Side-chain replacements in a nanobody designed against the flagellar secretion chaperone FliS

The starting design was a 112-residue nanobody (VHH) modelled against a helical surface of FliS, a flagellar secretion chaperone from Xanthomonadaceae. The target sequence may represent only one domain of the protein. All structures and outcomes described here were computed, by predicting each complex and assessing its interface, and none was measured.

Target sequence: MTNRTKGTPIPVCEPDPHAQVALLLQGAVHRGHIAGRALQSKDAKGCARAVMSALRIIDTLHAALDPRAGEIANRLQYLYSYVALRMLEGHGSSDPVPIAEATQLLAEIASGWAAIPLEQRAGPAIAA

Starting design: EVQLVESGGGLVQAGGSLRLSCVASGITLSNGNYAWYRQPPGNERDWVATIHGDNPNYADSVKGRFTVSRDNAKNTLYLQMNSLEPEDTATYYCWDISRFIWGQGTLVTVSS

The predicted pose of the binder on its target:
Amino acid sequence: MTNRTKGTPIPVCEPDPHAQVALLLQGAVHRGHIAGRALQSKDAKGCARAVMSALRIIDTLHAALDPRAGEIANRLQYLYSYVALRMLEGHGSSDPVPIAEATQLLAEIASGWAAIPLEQRAGPAIAA
Amino acid sequence: EVQLVESGGGLVQAGGSLRLSCVASGITLSNGNYAWYRQPPGNERDWVATIHGDNPNYADSVKGRFTVSRDNAKNTLYLQMNSLEPEDTATYYCWDISRFIWGQGTLVTVSS
């Protein structure tokens, strides 16, 4: 082992849970857009990879829900499951419309998440 | 505690049929969202079918050969697999999409 010159990145401040969820939501939206473009290019394998990646991110978001939060956690669980269903249906039917729907819904969730005032972010129900 | 348990897998010759069962416990099956997935040996999981309410959808590779159904009285989701081919060899899983719960899987081996 002879030629390694990699440096360790400088550590940043520990990310807060709200920011972590926001990044996951943005990542899932990105994967939804990739899946839609893959179908328009008739790239079925690319669509499958993007959908499965999005589903893994959504599973992480779902696992981060705090069941003690009651109604908000229940509504997010429902929305995440609906997004997963629509992505699967679009992928399985080679139809970009359900994938675009799911991607738009994720973007709306991400926008609502980003708009939560700082004082309300302390609630454990919303934190990852 | 909530569980999904698949059964009905086994060895079958090409052209044969099998019916897989997914029995739910700790919950009552409803007009919800369920899926069947499979994992061929040494490969990634692959989607097979979903059922949303009474509306099934199928992957192109199984359309016309596989049928999803539900029996709420028995709390069971079914996958009827006809005209099986060696490429259908996989471990089959059911998934409660609404609750993000996976079953343990049941192995289907299709010999030529």
């Amino acid at each position: 082992m002879t030629n390694r010159t990699k440096g360790t990145p400088i550590p940043v401040c520990e990310p807060d849970p709200h920011a972590q969820v926001a990044l996951l939501l943005q990542g899932a939206v990105h994967r939804g857009h990739i899946a839609g473009r893959a179908l328009q290019s008739k790239d079925a394998k690319g669509c499958a990879r993007a959908v499965m990646s999005a589903l893994r991110i959504i599973d992480t978001l779902h696992a981060a829900l705090d069941p003690r939060a009651g109604e908000i956690a229940n509504r997010l669980q429902y929305l995440y499951s609906y997004v997963a269903l629509r992505m699967l249906e679009g992928h399985g039917s080679s139809d970009p419309v359900p994938i675009a729907e799911a991607t738009q819904l994720l973007a709306e969730i991400a926008s609502g998440w980003a708009a939560i005032p700082l004082e309300q972010r302390a609630g454990p129900a919303i934190a990852a | 505690e909530v569980q999904l348990v698949e059964s009905g897998g086994g060895l079958v010759q090409a052209g044969g049929s099998l019916r897989l069962s997914c029995v739910a416990s700790g919950i009552t099956l409803s007009n919800g969202n369920y899926a069947w997935y499979r994992q061929p040996p040494g490969n990634e999981r692959d989607w097979v079918a979903t059922i949303h309410g009474d509306n099934p959808n199928y992957a192109d590779s199984v359309k016309g050969r596989f049928t999803v159904s539900r029996d709420n009285a028995k709390n069971t989701l079914y996958l009827q697999m006809n005209s099986l081919e060696p490429e259908d060899t996989a471990t089959y899983y059911c998934w409660d999409i609404s609750r993000f719960i996976w079953g343990q899987g049941t192995l289907v081996t299709v010999s030529s």

Residues are numbered sequentially along each chain, not by an antibody numbering scheme.

The nanobody met the target with both framework and loops. In the framework, Y37 lay against target M52, E44 formed a salt bridge with target R56, and W47 covered target L88 and G92. In CDR2, T50 rested on target L85 and L88, H52 also met L85, and N57 made a hydrogen bond to target E89. In CDR3, I97 lay against target S81, S98 made a backbone hydrogen bond to target Q77, and F100 sat among target I58, H62, Y80 and S81. Each step made one replacement in the nanobody and was compared with the working design, the best obtained up to that point.

Step 1. Y58->L in CDR2 left predicted binding essentially unchanged. The tyrosine had only grazed target G92, and the leucine made no consistent contact with the target. The aromatic ring and its hydroxyl therefore appeared dispensable at this peripheral position, at least when another sizeable hydrophobic side chain took their place. The starting sequence remained the working design.

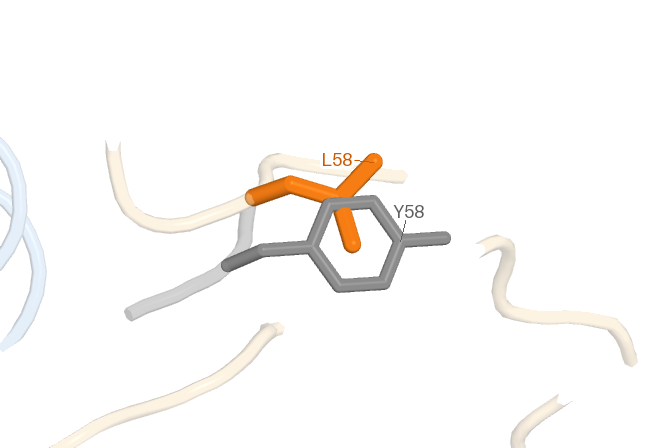
Y58->L, with no target residue close enough to be drawn; in the close-ups the old side chain is gray, the new one orange and target residues blue. Dashes in these pictures mark polar contacts in a single prediction; the description keeps to bonds found in a majority of the models.

Step 2. N33->R in CDR1 had no appreciable effect on predicted binding. The asparagine had been in marginal contact with target L85, whereas the longer arginine lay against L85 and target Y78 and made a hydrogen bond to Y78. At the same time, binder H52 lost its contact with L85. That loss, or the cost of ordering a long, flexible side chain, may have offset the new interactions. The replacement was not kept.

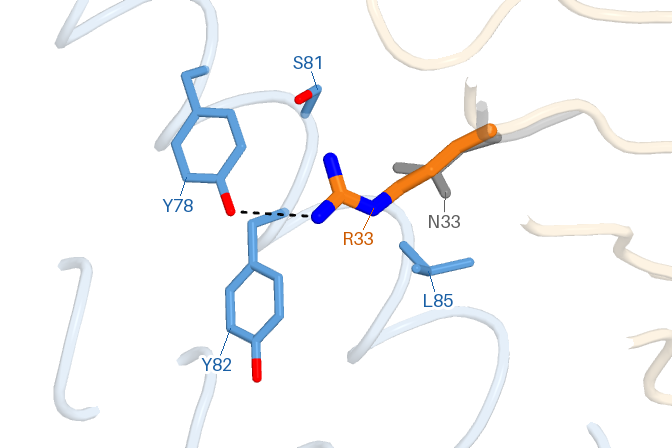
N33->R, with target Y78, S81, Y82 and L85.

Step 3. N33->P was predicted to stabilize the complex greatly. Proline turned the glancing contact with target L85 into close packing, and binder N57 gained a contact with target G92. A compact, nonpolar ring suits a leucine surface, and proline also restricts the backbone. Since arginine had reached L85 without benefit, the gain probably depended on that compactness or on a stiffer CDR1, and not on contact alone. P33 was carried into the working design.

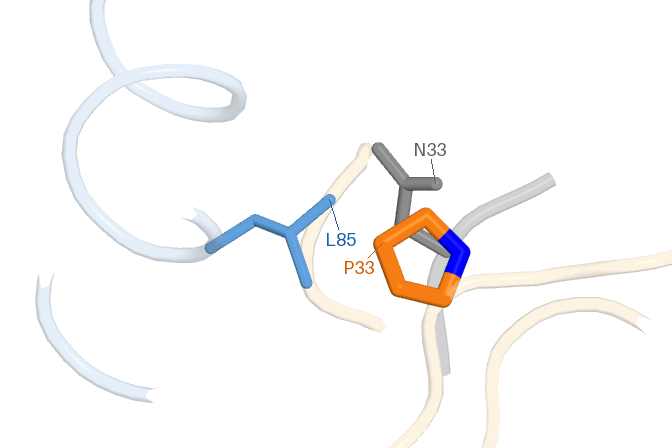
N33->P, with target L85.

Step 4. With S98->N in CDR3, predicted binding was reduced. The backbone hydrogen bond to target Q77 persisted, as it can when only the side chain changes, and the larger amide added no interaction of its own. Elsewhere, binder N57 lost its contact with target G92. A small shift in how the nanobody sat could account for this, although the local contacts offered no clear cause. S98 was retained.

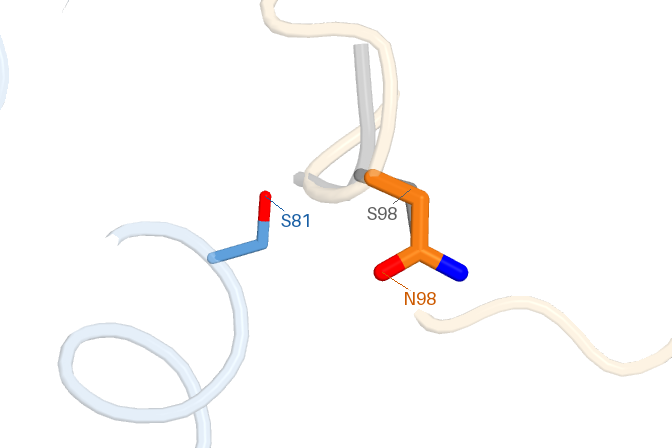
S98->N, with target S81.

Step 5. F100->I in CDR3 was expected to hurt binding severely. The phenylalanine had lain among target I58, H62, Y80 and S81, and with isoleucine the nanobody could no longer be placed on the target with confidence, so no new contacts could be assigned. Isoleucine is hydrophobic but shorter and branched near the backbone, and it probably could not fill the space occupied by a flat ring. The working design kept F100.

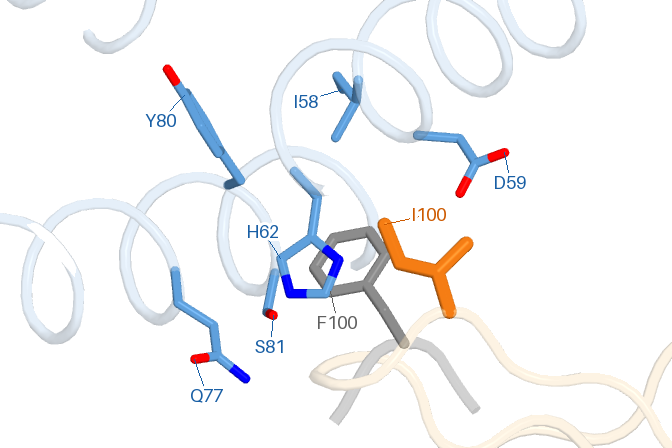
F100->I, with target I58, D59, H62, Q77, Y80 and S81.

Step 6. After N57->Y in CDR2, predicted binding stayed about the same. The asparagine had rested against target G92, while the tyrosine lay against target E89, and binder W47 gained a contact with target M52. The position thus seemed to have room for a large side chain, but the exchange of partners brought no net advantage. The working design was left as it was.

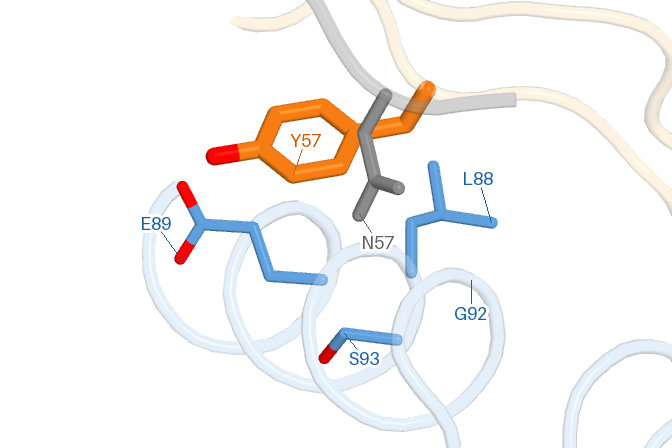
N57->Y, with target L88, E89, G92 and S93.

Step 7. H52->N in CDR2 improved predicted binding by a large margin. The histidine had been in firm contact with target L85, whereas the smaller asparagine only brushed L85 and target E89. The direct contacts therefore did not explain the gain. One possibility is that the ring had crowded this part of the interface, and that a small polar side chain fitted better at the boundary between a leucine and a glutamate. N52 joined P33 in the working design.

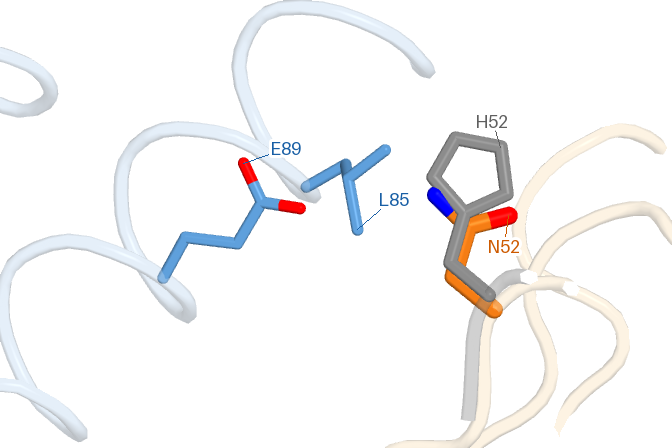
H52->N, with target L85 and E89.

Step 8. F100->L was predicted to destabilize the complex strongly. In the current working design, the phenylalanine contacted target I58, H62, Q77, Y80 and S81. Leucine kept H62, Y80 and S81 but did not reach I58 or Q77. The neighbouring CDR3 contacts also gave way, with I97 leaving target S81 and S98 losing its backbone hydrogen bond to Q77. Together with step 5, this suggested that an aromatic ring both filled the site and held the loop in place. The replacement was discarded.

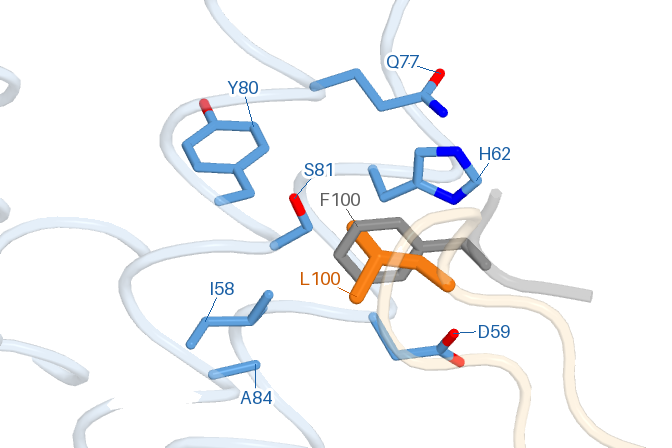
F100->L, with target I58, D59, H62, Q77, Y80, S81 and A84.

Step 9. I97->L in CDR3 sharply reduced predicted binding. The isoleucine had lain against target S81, while the leucine made a backbone hydrogen bond to S81 and leaned on target L88. Binder W95 gained a contact with target L55, and F100 with target A84. However, the salt bridge from binder E44 to target R56 was lost, along with the contacts of N57 with target G92 and F100 with target Q77. Moving a single branch in the side chain had apparently shifted the whole interface into a less favorable arrangement. I97 stayed.

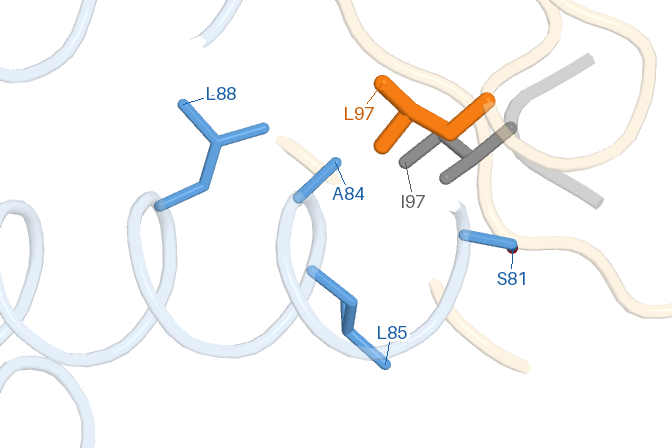
I97->L, with target S81, A84, L85 and L88.

Step 10. For I97->P, the prediction was a large destabilization of the complex. No reliable binding arrangement emerged, leaving nothing to compare with the isoleucine's contact at target S81. Proline removes the backbone amide hydrogen and constrains the chain, which may have distorted CDR3 next to the hydrogen bond made by S98. The results for leucine and proline both pointed to a need for the particular shape of isoleucine, which was retained.

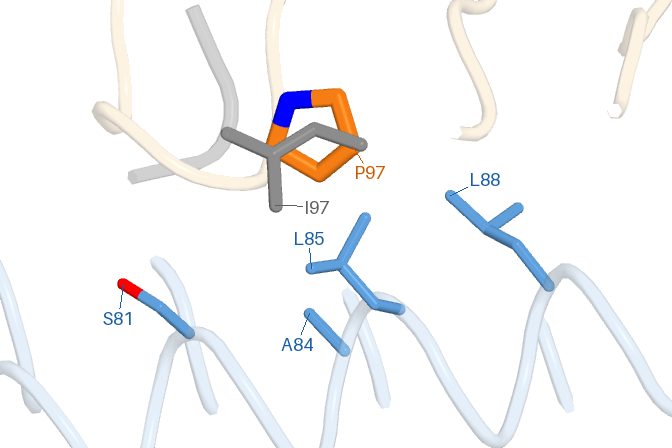
I97->P, with target S81, A84, L85 and L88.

Step 11. Y58->T was expected to hurt binding considerably. The tyrosine's faint contact with target G92 disappeared, and threonine found no stable partner. Binder N52 moved against target L85, and F100 lost target Q77. These changes did not readily explain so large an effect, since leucine had also lacked target contact in step 1. A bulky hydrophobic side chain may support the nanobody's own structure here, although the two replacements were made in different working designs. Y58 was kept.

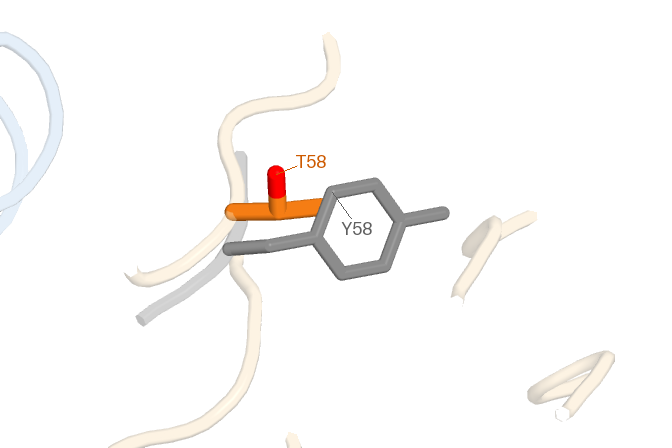
Y58->T, with no target residue near enough to be shown.

Step 12. Predicted binding was greatly reduced by N57->P. Like the asparagine, proline lay against target G92. Binder N52 even gained a hydrogen bond to target E89, while F100 lost its contact with target Q77. Because tyrosine had been tolerated at this position, the penalty more plausibly arose from proline's constraint on the CDR2 backbone than from loss of the asparagine side chain. The replacement was not adopted.

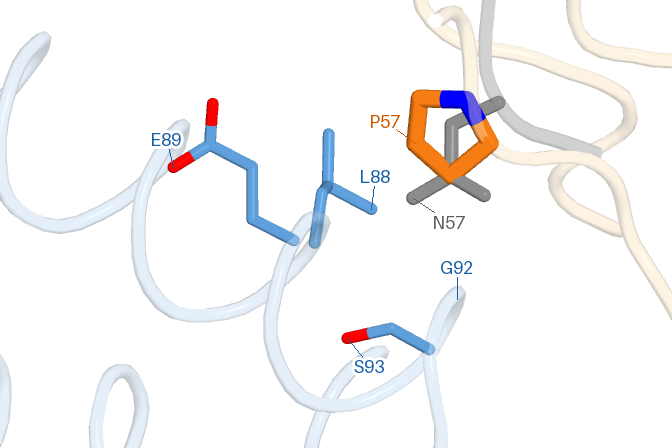
N57->P, with target L88, E89, G92 and S93.

Step 13. W95->I, at the base of CDR3, was predicted to destabilize the complex substantially. The tryptophan had only lightly touched target A84 and L88, and isoleucine had no lasting target contact. Binder E44 lost its salt bridge with target R56 and lay against target R49 instead, while binder R45 came close to R56, bringing positive charges together. F100 exchanged target Q77 for A84. The large ring may therefore have served as a spacer that kept the framework in register with the target. W95 remained in place.

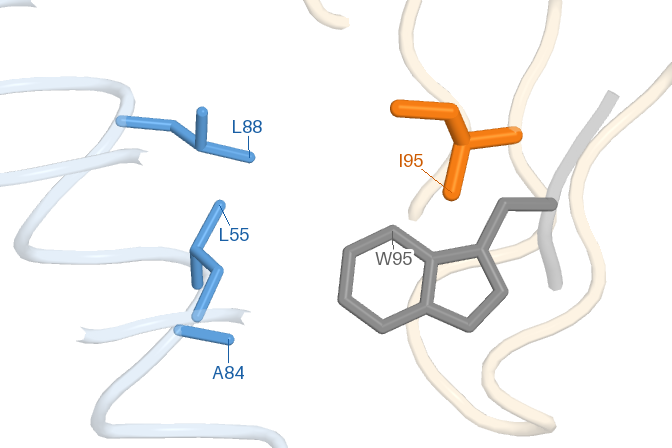
W95->I, with target L55, A84 and L88.

Step 14. With T50->H in CDR2, predicted binding was much reduced. In the working design the threonine made only slight contact with target L85 and L88, whereas histidine pressed against L88 and target E89. Binder N57 lost target G92, and F100 lost target Q77. The larger side chain probably gained its local contact at the expense of the fit on either side. It was not carried forward.

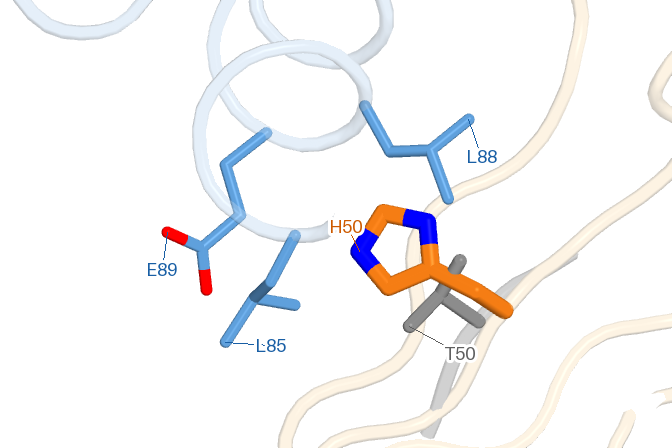
T50->H, with target L85, L88 and E89.

Step 15. T50->D was expected to hurt binding markedly. In place of the threonine's light contact with target L85 and L88, the aspartate put a negative charge near target E89, and binder F100 again lost target Q77. Aspartate is close to threonine in size, so charge repulsion and the cost of holding a carboxylate beside leucines were the likelier causes. The working design did not change.

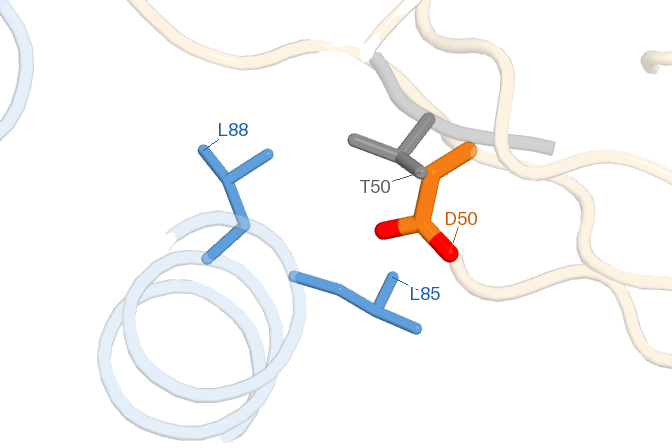
T50->D, with target L85 and L88.

Step 16. T50->Y likewise gave a large predicted destabilization. Where threonine had skimmed target L85 and L88, tyrosine lay against L88 and target E89, much as histidine had, and binder F100 lost target Q77. Taken together, the replacements at this position suggested a tight space that suited a small, uncharged side chain. T50 was retained.

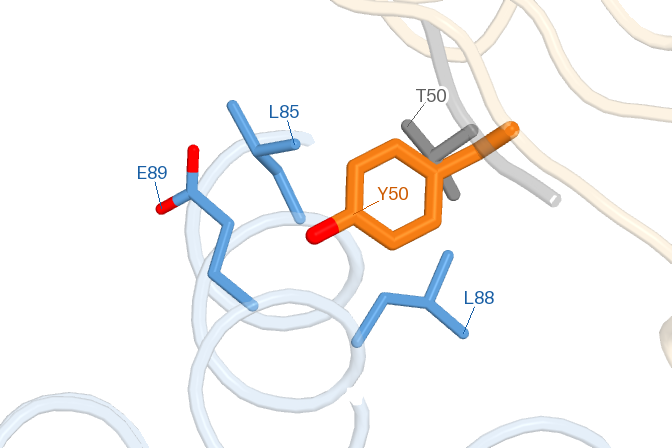
T50->Y, with target L85, L88 and E89.

Step 17. F100->Y improved predicted binding. Tyrosine preserved the ring's contacts with target I58, H62, Q77 and S81, gave up the contact with Y80, and added a hydrogen bond to target D59. Elsewhere, binder E44 packed more closely against target R56, and hydrogen bonds formed from N52 to target E89 and from N57 to target S93. The likely explanation was that tyrosine kept the aromatic shape missing from isoleucine and leucine while offering a hydroxyl to the nearby carboxylate. Y100 entered the working design.

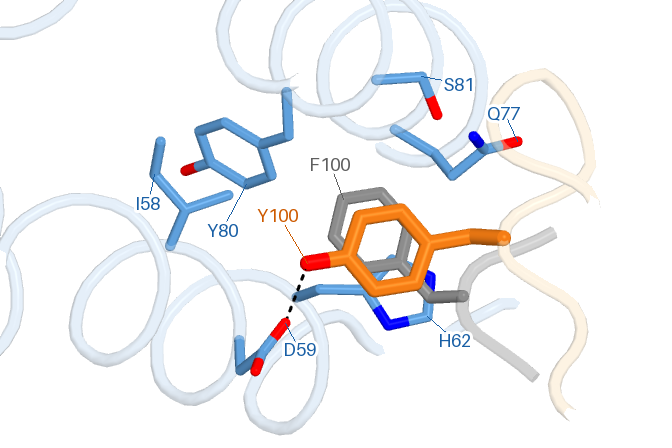
F100->Y, with target I58, D59, H62, Q77, Y80 and S81.

The best design overall carried N33->P, H52->N and F100->Y. Its interface was modelled with confidence, and its predicted binding was greatly improved over that of the starting design.

Final design: EVQLVESGGGLVQAGGSLRLSCVASGITLSNGPYAWYRQPPGNERDWVATINGDNPNYADSVKGRFTVSRDNAKNTLYLQMNSLEPEDTATYYCWDISRYIWGQGTLVTVSS

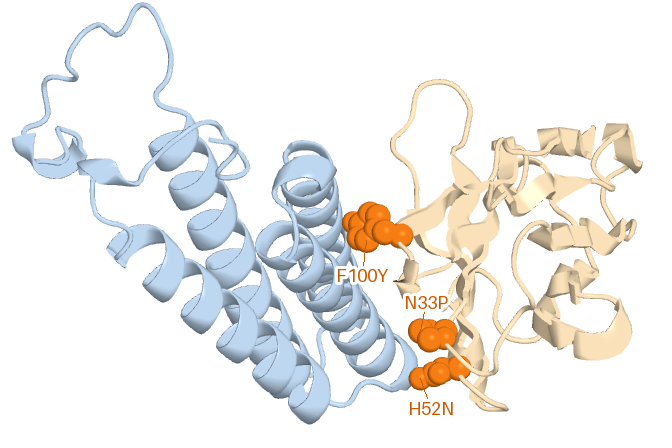
The final complex, with the target in pale blue, the binder in pale orange and the side chains that differ from the start as orange spheres.

On this target, the predictions favored an interface anchored by CDR3. Binder position 100 called for an aromatic ring against target I58, H62, Q77 and S81, preferably tyrosine, which also reached D59. Isoleucine was preferred at 97, against target S81 and L85, serine at 98, where the backbone bonded to target Q77 and S81, and tryptophan at 95, beside target A84. Around target L85 and E89, the predictions favored compact side chains in the binder: proline at 33, a small uncharged threonine at 50 and asparagine at 52. Position 57 accepted asparagine or tyrosine, and position 58 tyrosine or leucine. The framework completed the interface with Y37 on target M52, W47 across target M52, L88, H91 and G92, and E44 paired with target R56, although these binder residues were never varied.

The predictions disfavored aliphatic side chains at binder position 100, rings or negative charge at 50, proline at 57 or 97, leucine at 97 and asparagine at 98. They also disfavored shrinking W95 to isoleucine or Y58 to threonine, even though both residues made little target contact. A new local contact was not enough to improve predicted binding, and most unfavorable replacements disturbed contacts elsewhere, most often that of the ring at binder position 100 with target Q77.